# Side-chain replacements in a minibinder against PTS glucose transporter subunit IIB

The target, from PTS glucose transporter subunit IIB of Mycoplasmatota, has the sequence: MTGKNKFKYYFLLISTFGLIKLRWKKYRQTEVKNKLTVKEQIDFDINELIQFLGGKDNITNTIATYSKIKISFKDKSLIQSKKIQTLNGVSGMVLQSQSITLVVGNNAKYIEQLLKEA

The starting minibinder, of 88 residues, has the sequence: DELEEAIKQLLSLLIENLEEAIKDGEDIKSMTVSFKKHGISLDLIEDGDYIRLYVNYKGKRRLIEKSSSTFKFDEEELFKLILKAVQQ

A model of the two together, with the target as the first chain:
């Protein structure tokens, strides 16, 4: 049941959400303006973020998208998600089994660079 | 009001990240969406043949929706269900 049922699930999600997204546009955090005001400063210590992510060795990939940064990791048990939410400039969080996405505003690309260089 | 706006933003963030995961072909086992400001979060959990959406608010976890293979997200309906659940 898993393969075919998941395809139906995805199809229903896509067909239902397209029009709804247009109505909720003003409530979304993915404002186009974030690319116009990119700052090369962050309001938290990048080393604390790395520590709360379980250390450099737990991080497998980072991708900045819009005002969000998706960080892939090996071991979810090492992620201190409550502490990550206390960081200044992190306004929202999406935690999945092997990744965490942080809503960080116009600093997303800069944070991606800092994590890749660490 | 601020709570209603937070619920709308959480749903938007959940839907956006679900669409991205589907587009990338990711297997969605669980997804938790939360905002710092309001102490509210949504959990979407796949366990076997069912998908469950929970809201967590003020230390209480409530089931919003349980679905099987033909899951249908109506954002307006989900908003109303979540709002009702957090107001109890």
């Amino acid at each position: 049941m898993t393969g075919k049922n998941k395809f139906k699930y995805y199809f229903l999600l896509i067909s239902t959400f397209g029009l709804i997204k247009l109505r909720w546009k003003k409530y979304r955090q993915t404002e186009v303006k974030n690319k116009l005001t990119v700052k090369e400063q962050i309001d938290f210590d990048i080393n604390e973020l790395i520590q709360f992510l379980g250390g450099k060795d737990n991080i497998t990939n980072t991708i900045a998208t819009y005002s969000k940064i998706k960080i892939s990791f090996k071991d979810k048990s090492l992620i201190q998600s409550k502490k990550i939410q206390t960081l200044n400039g992190v306004s929202g969080m999406v935690l999945q089994s092997q990744s965490i996405t942080l809503v960080v505003g116009n600093n997303a690309k800069y944070i991606e660079q800092l994590l890749k260089e660490a | 009001d601020e709570l209603e706006e937070a619920i709308k933003q959480l749903l938007s963030l959940l839907i956006e990240n679900l669409e991205e995961a589907i587009k990338d072909g990711e297997d969605i086992k669980s997804m938790t969406v939360s905002f710092k400001k309001h102490g509210i979060s949504l959990d979407l959990i796949e366990d076997g043949d069912y998908i469950r959406l929970y809201v967590n608010y003020k230390g209480k976890r409530r089931l919003i929706e349980k679905s099987s293979s033909t899951f249908k997200f109506d954002e307006e309906e989900l908003f109303k269900l979540i709002l009702k659940a957090v107001q109890q």

The site centres on a target strand whose Ser91, Met93 and Leu95 form backbone hydrogen bonds with binder Lys36, Ser34 and Thr32. The binder's first helix covers target Val94 and Val103, while its glutamates pair with surrounding target lysines. All structures and outcomes here are computational predictions, untested by experiment. Each mutant is made from, and compared with, the best design so far, termed the baseline; replacements always concern the binder.

## Glu19Arg + Ser69Gly + Phe71Tyr

This mutant and the baseline are predicted to bind about equally. Arg19 gives up a salt bridge to target Lys21, and Gly69 and Tyr71, both in a loop, lose contact with target Tyr9. The binder shifts and Lys36 settles against target Ser91, perhaps compensating.

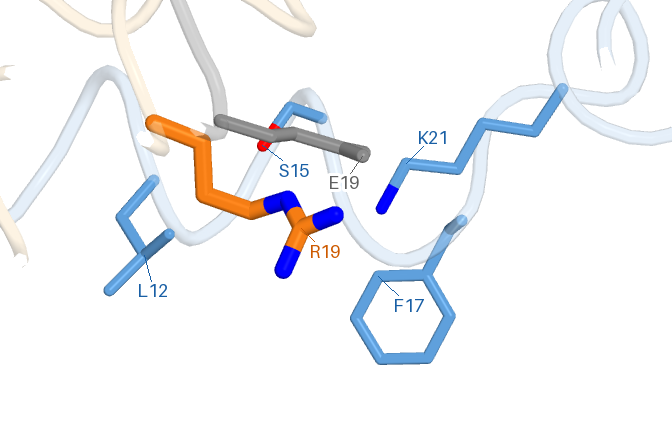
Glu19Arg, with the old side chain in gray, the new in orange, and target Leu12, Ser15, Phe17 and Lys21 in blue. Throughout, dashed lines are the polar contacts of just the one model drawn; the description keeps to bonds found in a majority of the models.

## Glu5Tyr + Glu19Phe + Phe73Leu

Modelled engagement of the target persists essentially unchanged. Position 5 stays out of contact, while loop position 73 moves from target Leu13 to Thr16. Binder positions 19 and 20 lose their salt bridges as Ile15 gains contact with target Ile20, suggesting that neither charge pair is essential.

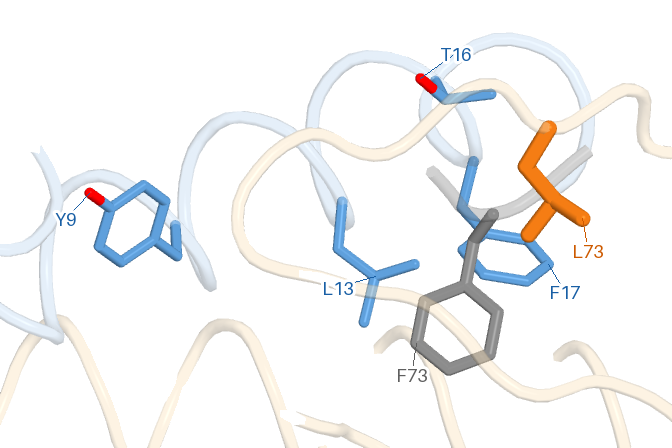
Phe73Leu beside target Tyr9, Leu13, Thr16 and Phe17.

## Glu16Gln + Leu18His + Glu20Pro

On this prediction, these replacements would weaken binding. Both glutamates pair with target Lys68 in the baseline, where Leu18 has no stable partner. The mutant cannot be placed reliably, so its contacts are unknown; losing both charges, or distorting the first helix with proline, could be responsible.

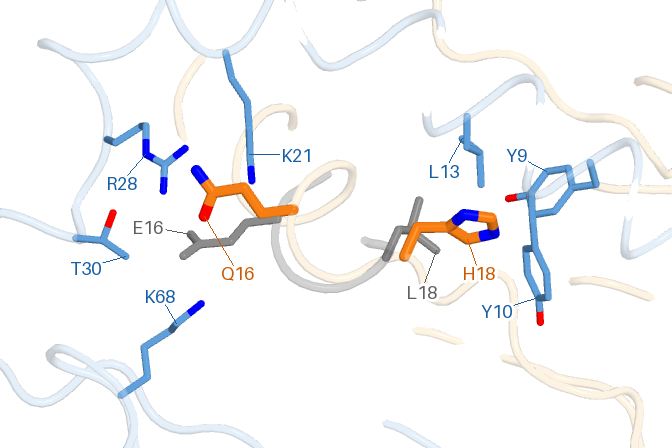
Glu16Gln and Leu18His overlaid on the baseline pose, with target residues including Tyr9, Lys21 and Lys68.

## Gln9Phe

By the model's reckoning, Gln9Phe binds about as well as the baseline. The new ring on the first helix reaches target Val103, where glutamine has no lasting contact. However, the binder shifts, separating Glu20 from target Lys68 and Phe35 from target Gly92, which may cancel the gain.

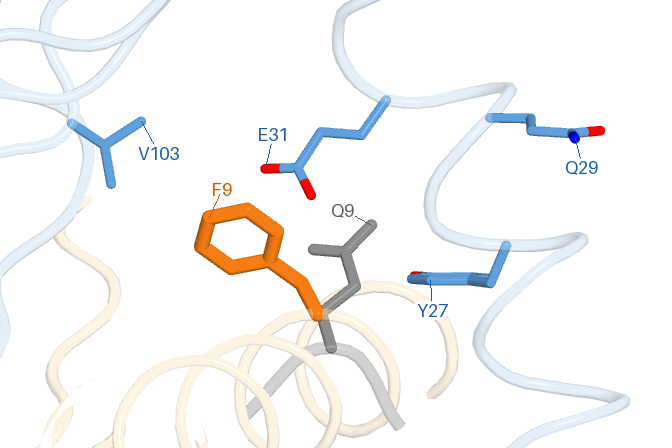
Gln9Phe with target Tyr27, Gln29, Glu31 and Val103.

## Phe35Val

It seems from the prediction that Phe35Val binds more strongly, and it becomes the baseline. In the binder's first strand, phenylalanine rests against target Gly92; with valine, the backbone instead hydrogen-bonds to target Gln85. Binder Lys36 gains packing against target Ser91, although Glu20 loses its salt bridge. A smaller, β-branched residue may help the paired strands settle together.

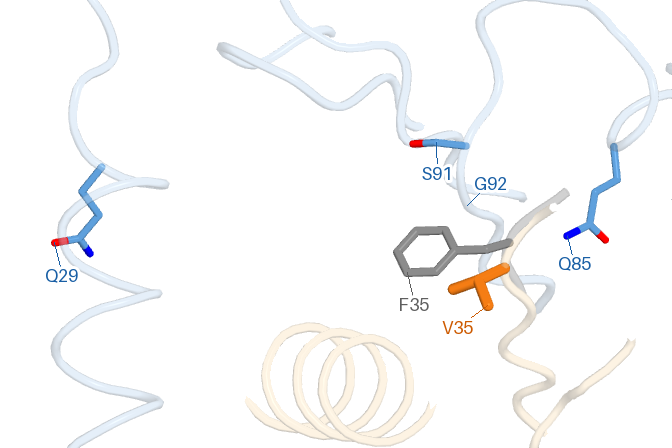
Phe35Val with target Gln29, Gln85, Ser91 and Gly92.

## Gly25Gln + Glu26Gln + Phe79Met

These replacements essentially leave predicted binding as it is. Gln26 only grazes target Lys70 and Gln96, in place of a salt bridge to that lysine, and neither Gln25 nor Met79 holds a contact. This loop's charge pair thus appears dispensable.

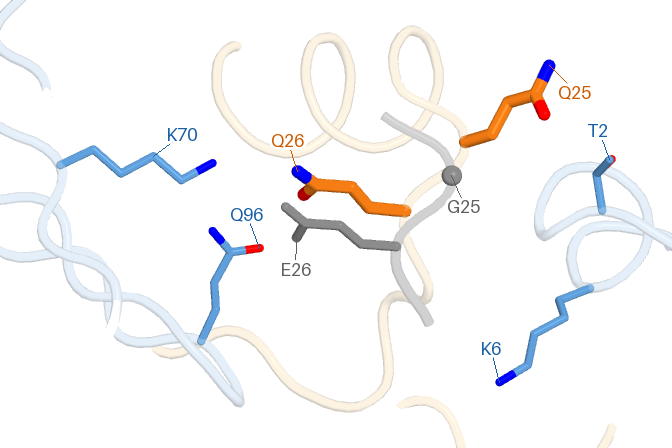
Glu26Gln and Gly25Gln with target Thr2, Lys6, Lys70 and Gln96.

## Glu26Arg + Lys36Arg + Phe79Leu

Set against the baseline, this mutant is predicted to bind more weakly. Arg26 puts a positive charge beside target Lys70, formerly a salt-bridge partner. Arg36 retains the lysine's contacts and adds a hydrogen bond to the backbone of target Thr86, while position 79 remains unengaged. Repulsion is a plausible cause, though it is not isolated here.

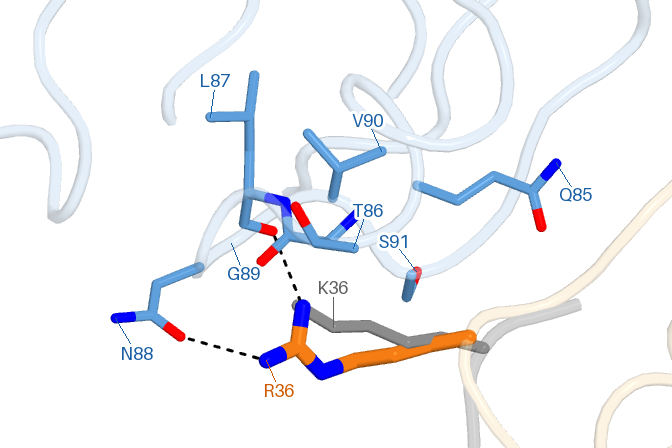
Lys36Arg beside the target segment from Gln85 to Ser91.

## Ile15Met + Val35Glu + Phe79Lys

Computed engagement of the target wanes. Met15 loses the isoleucine's packing against target Phe11, Glu35 loses the backbone hydrogen bond to target Gln85, and position 79 still has no partner. Either loss might outweigh the new bond from binder Lys36 to the backbone of target Gln85.

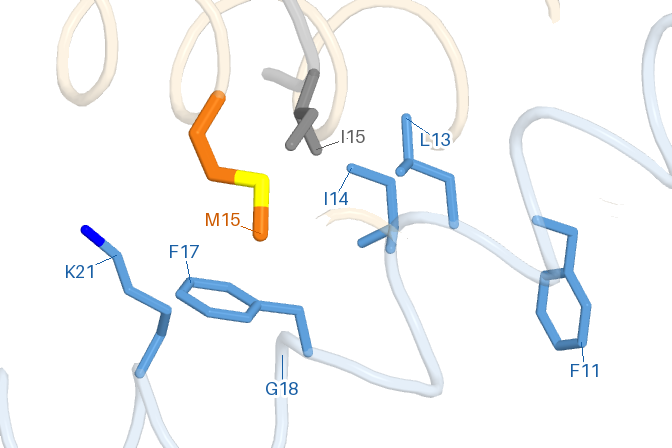
Ile15Met with target residues including Phe11, Ile14 and Phe17.

## Val33Met + Ser34Gly + Phe71Asp

On this prediction, the three replacements would make binding weaker. In the baseline, Val33 lies against target Val94, Ser34 hydrogen-bonds to target Gln85 and Met93, and Phe71 brushes target Tyr10. The mutant's placement is too uncertain to compare contacts, but a flexible glycine beside a longer side chain could unsettle the pairing strand.

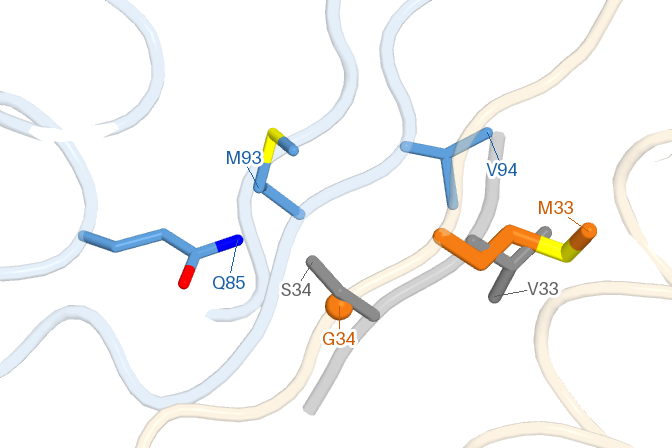
Ser34Gly and Val33Met with target Gln85, Met93 and Val94.

## Ser34Phe

By the model's reckoning, Ser34Phe is a stronger binder than the baseline, and it is carried forward. The serine's hydrogen bond to target Gln85 gives way to ring packing against target Gln85 and Met93, with strand pairing intact. Binder Lys36 also gains a bond to the backbone of target Val90. Covering this surface appears worth more than the small polar contact.

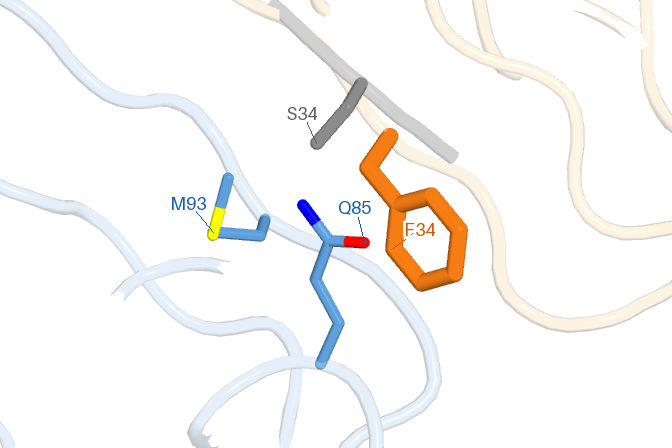
Ser34Phe beside target Gln85 and Met93.

## Phe34His

In the model, Phe34His seems to bind less strongly than the baseline. Histidine keeps the same packing partners and backbone pairing, and even adds a hydrogen bond to target Gln85, so the contacts alone do not explain the decline. Stripping water from the more polar ring may cost more than that bond returns.

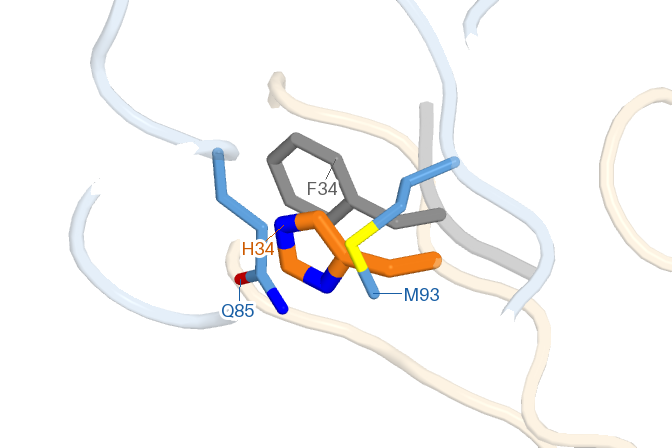
Phe34His beside target Gln85 and Met93.

## Ser30Asp

The effect of Ser30Asp is to boost predicted binding, and it joins the baseline. This loop residue, just before the pairing strand, hydrogen-bonds to target Lys76 in both designs, with aspartate doing so through its backbone. A negative charge near the lysine may help, although no salt bridge appears.

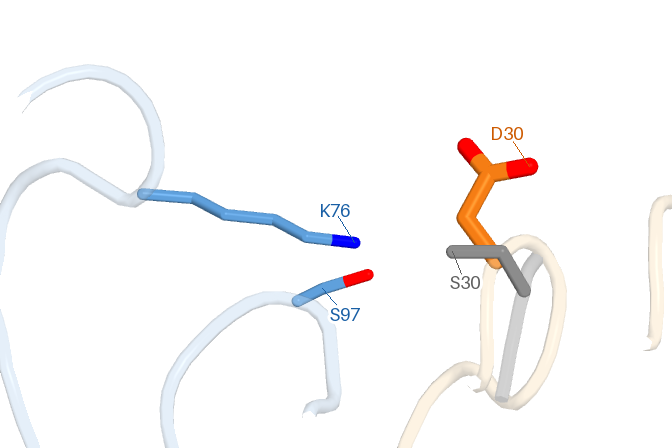
Ser30Asp with target Lys76 and Ser97.

## Glu20Gln

Glu20Gln and the baseline are expected to bind about the same. By this stage neither side chain at this helical position maintains a target contact, so removing the charge presumably costs little. New packing of binder Phe73 against target Leu12 brings no evident benefit.

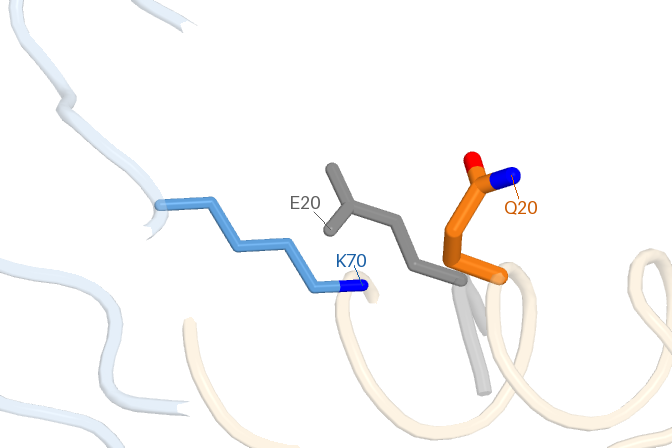
Glu20Gln with target Lys70.

## Lys36Leu

Predicted engagement of the target wanes sharply with Lys36Leu. Just beyond the pairing strand, lysine donates hydrogen bonds to the backbone of target Gln85, Leu87 and Val90. Leucine lies against target Gln85, Val90 and Ser91 and preserves the backbone pairing, but its side chain cannot donate such bonds. The carbonyls where the target helix ends are probably left unsatisfied.

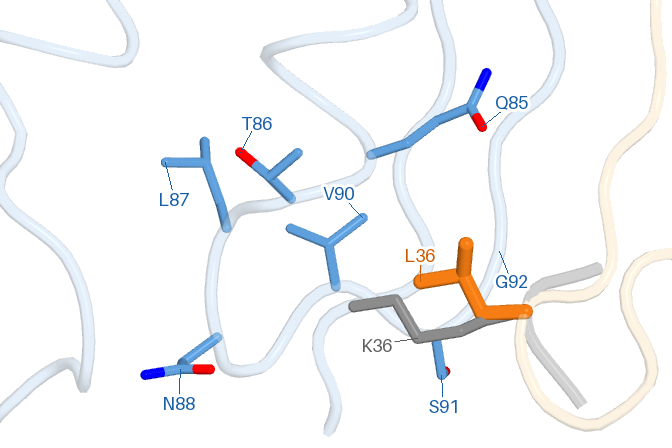
Lys36Leu with target residues including Gln85, Leu87, Val90 and Ser91.

## Asp27Glu + Met31Asp + Phe34Tyr

On this prediction, the combination would make binding far weaker. Position 27 still skims target Ser97, and Tyr34 reproduces the phenylalanine's contacts. Asp31 keeps contact with target Gln96 but loses the methionine's packing against target Val94. A charge beside this hydrophobic patch is the likeliest cause, though the other replacements may contribute.

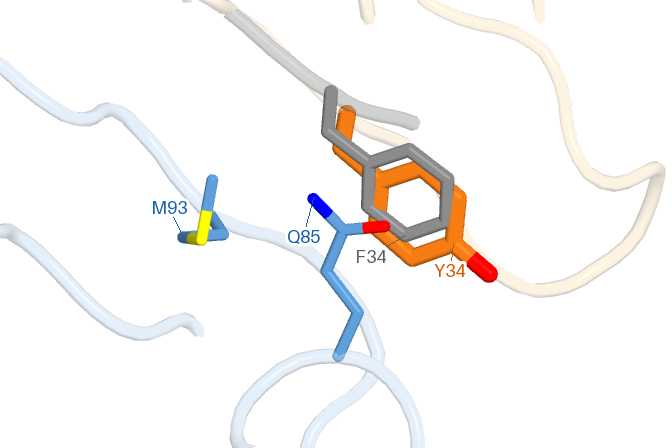
Phe34Tyr beside target Gln85 and Met93.

## Lys8Glu + Gln9Phe + Ala21Leu

By the model's reckoning, this mutant is the stronger binder, and all three helical replacements enter the baseline. Phe9 exchanges glancing contacts for packing against target Val103, position 8 loses a faint contact with target Tyr27, and position 21 still only grazes target Gln96. Since Gln9Phe alone is neutral in the starting design, the gain may depend on its companions or on the intervening changes.

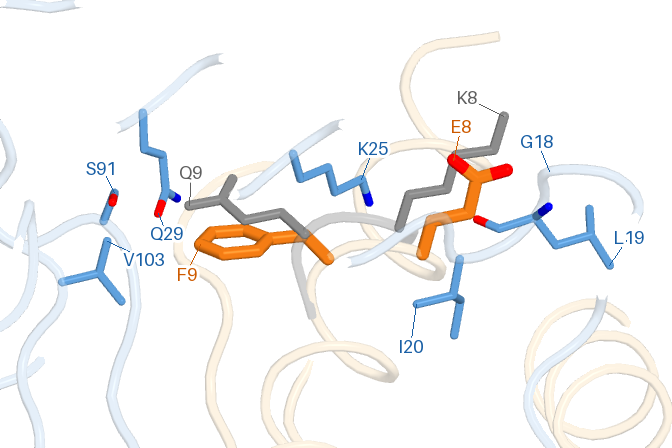
Lys8Glu and Gln9Phe with target residues including Lys25, Gln29 and Val103.

## Val33Ile + Phe79Tyr + Lys80Glu

It seems from the prediction that this mutant binds about as strongly as the baseline. Isoleucine meets target Val94 just as valine does, and positions 79 and 80, in the second helix, lack persistent target contacts before and after.

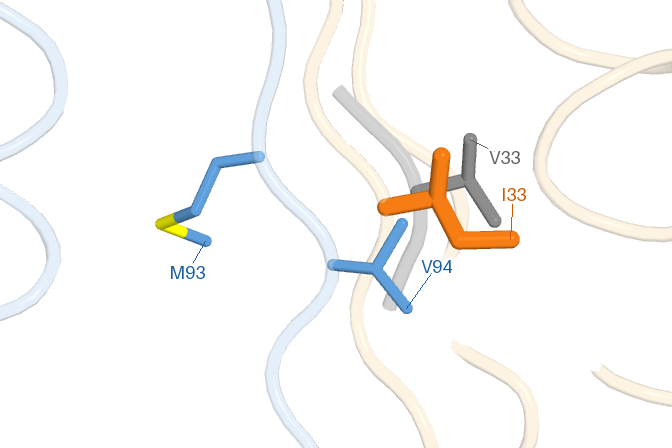
Val33Ile in the triple mutant, with target Met93 and Val94.

## Val33Ile

On its own, Val33Ile essentially leaves computed binding as it is. Both β-branched side chains suit a strand and rest against target Val94, and the extra carbon finds no new partner.

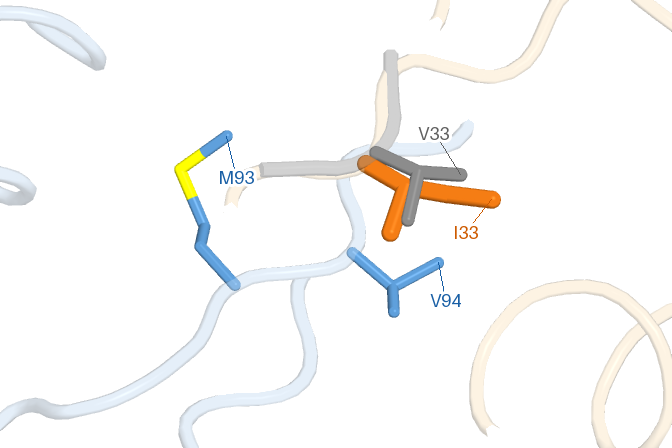
Val33Ile with target Met93 and Val94.

## Phe79Tyr

Phe79Tyr and the baseline are predicted to bind about equally. Tyrosine reaches target Phe17, whereas phenylalanine has no steady partner, but this contact away from the paired strands appears to add little.

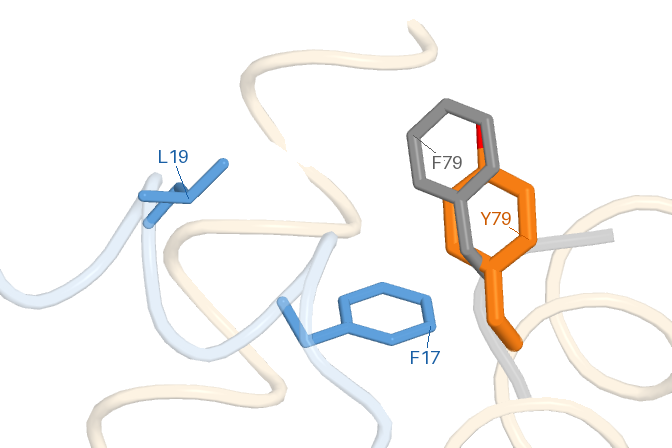
Phe79Tyr with target Phe17 and Leu19.

## The resulting design and the target's preferences

The best design carries Lys8Glu + Gln9Phe + Ala21Leu + Ser30Asp + Ser34Phe + Phe35Val and is predicted to bind far better than the starting design, with a confidently modelled interface.

Its sequence is: DELEEAIEFLLSLLIENLEELIKDGEDIKDMTVFVKKHGISLDLIEDGDYIRLYVNYKGKRRLIEKSSSTFKFDEEELFKLILKAVQQ

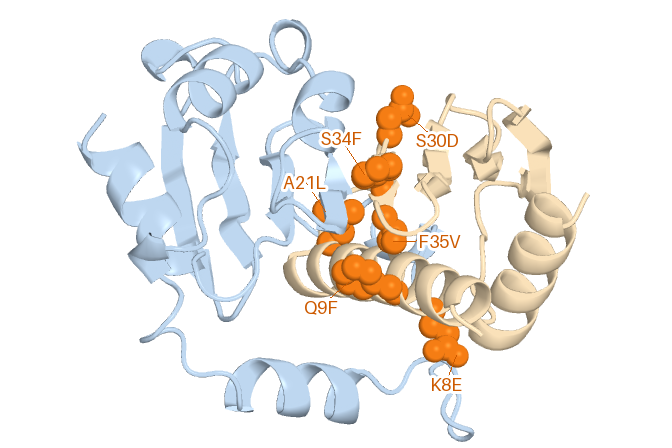
The final complex, with the target in pale blue, the binder in pale orange and side chains that differ from the start as orange spheres.

The predictions favor a binder that pairs its backbone with target Ser91, Met93 and Leu95. Along that stretch they prefer lysine at binder position 36, donating hydrogen bonds to the target backbone; compact valine at 35; and nonpolar phenylalanine at 34, covering target Gln85 and Met93. Valine or isoleucine at 33 and methionine at 31 suit target Val94, and aspartate at 30 is favored near target Lys76.

In the final model, binder Phe9, Leu13 and Asn17 cover the patch formed by target Val94 and Val103, and Glu16 pairs with target Lys68, although their separate contributions are not established. Binder positions 19, 20, 26 and 79 each tolerate some replacements with little change.

The predictions argue most directly against leucine at 36 and against histidine or serine at 34. With less certainty, because the evidence comes from combined replacements, they also discourage acidic residues at 31 or 35, glycine in the pairing strand, proline in the first helix, and a positive charge facing target Lys70.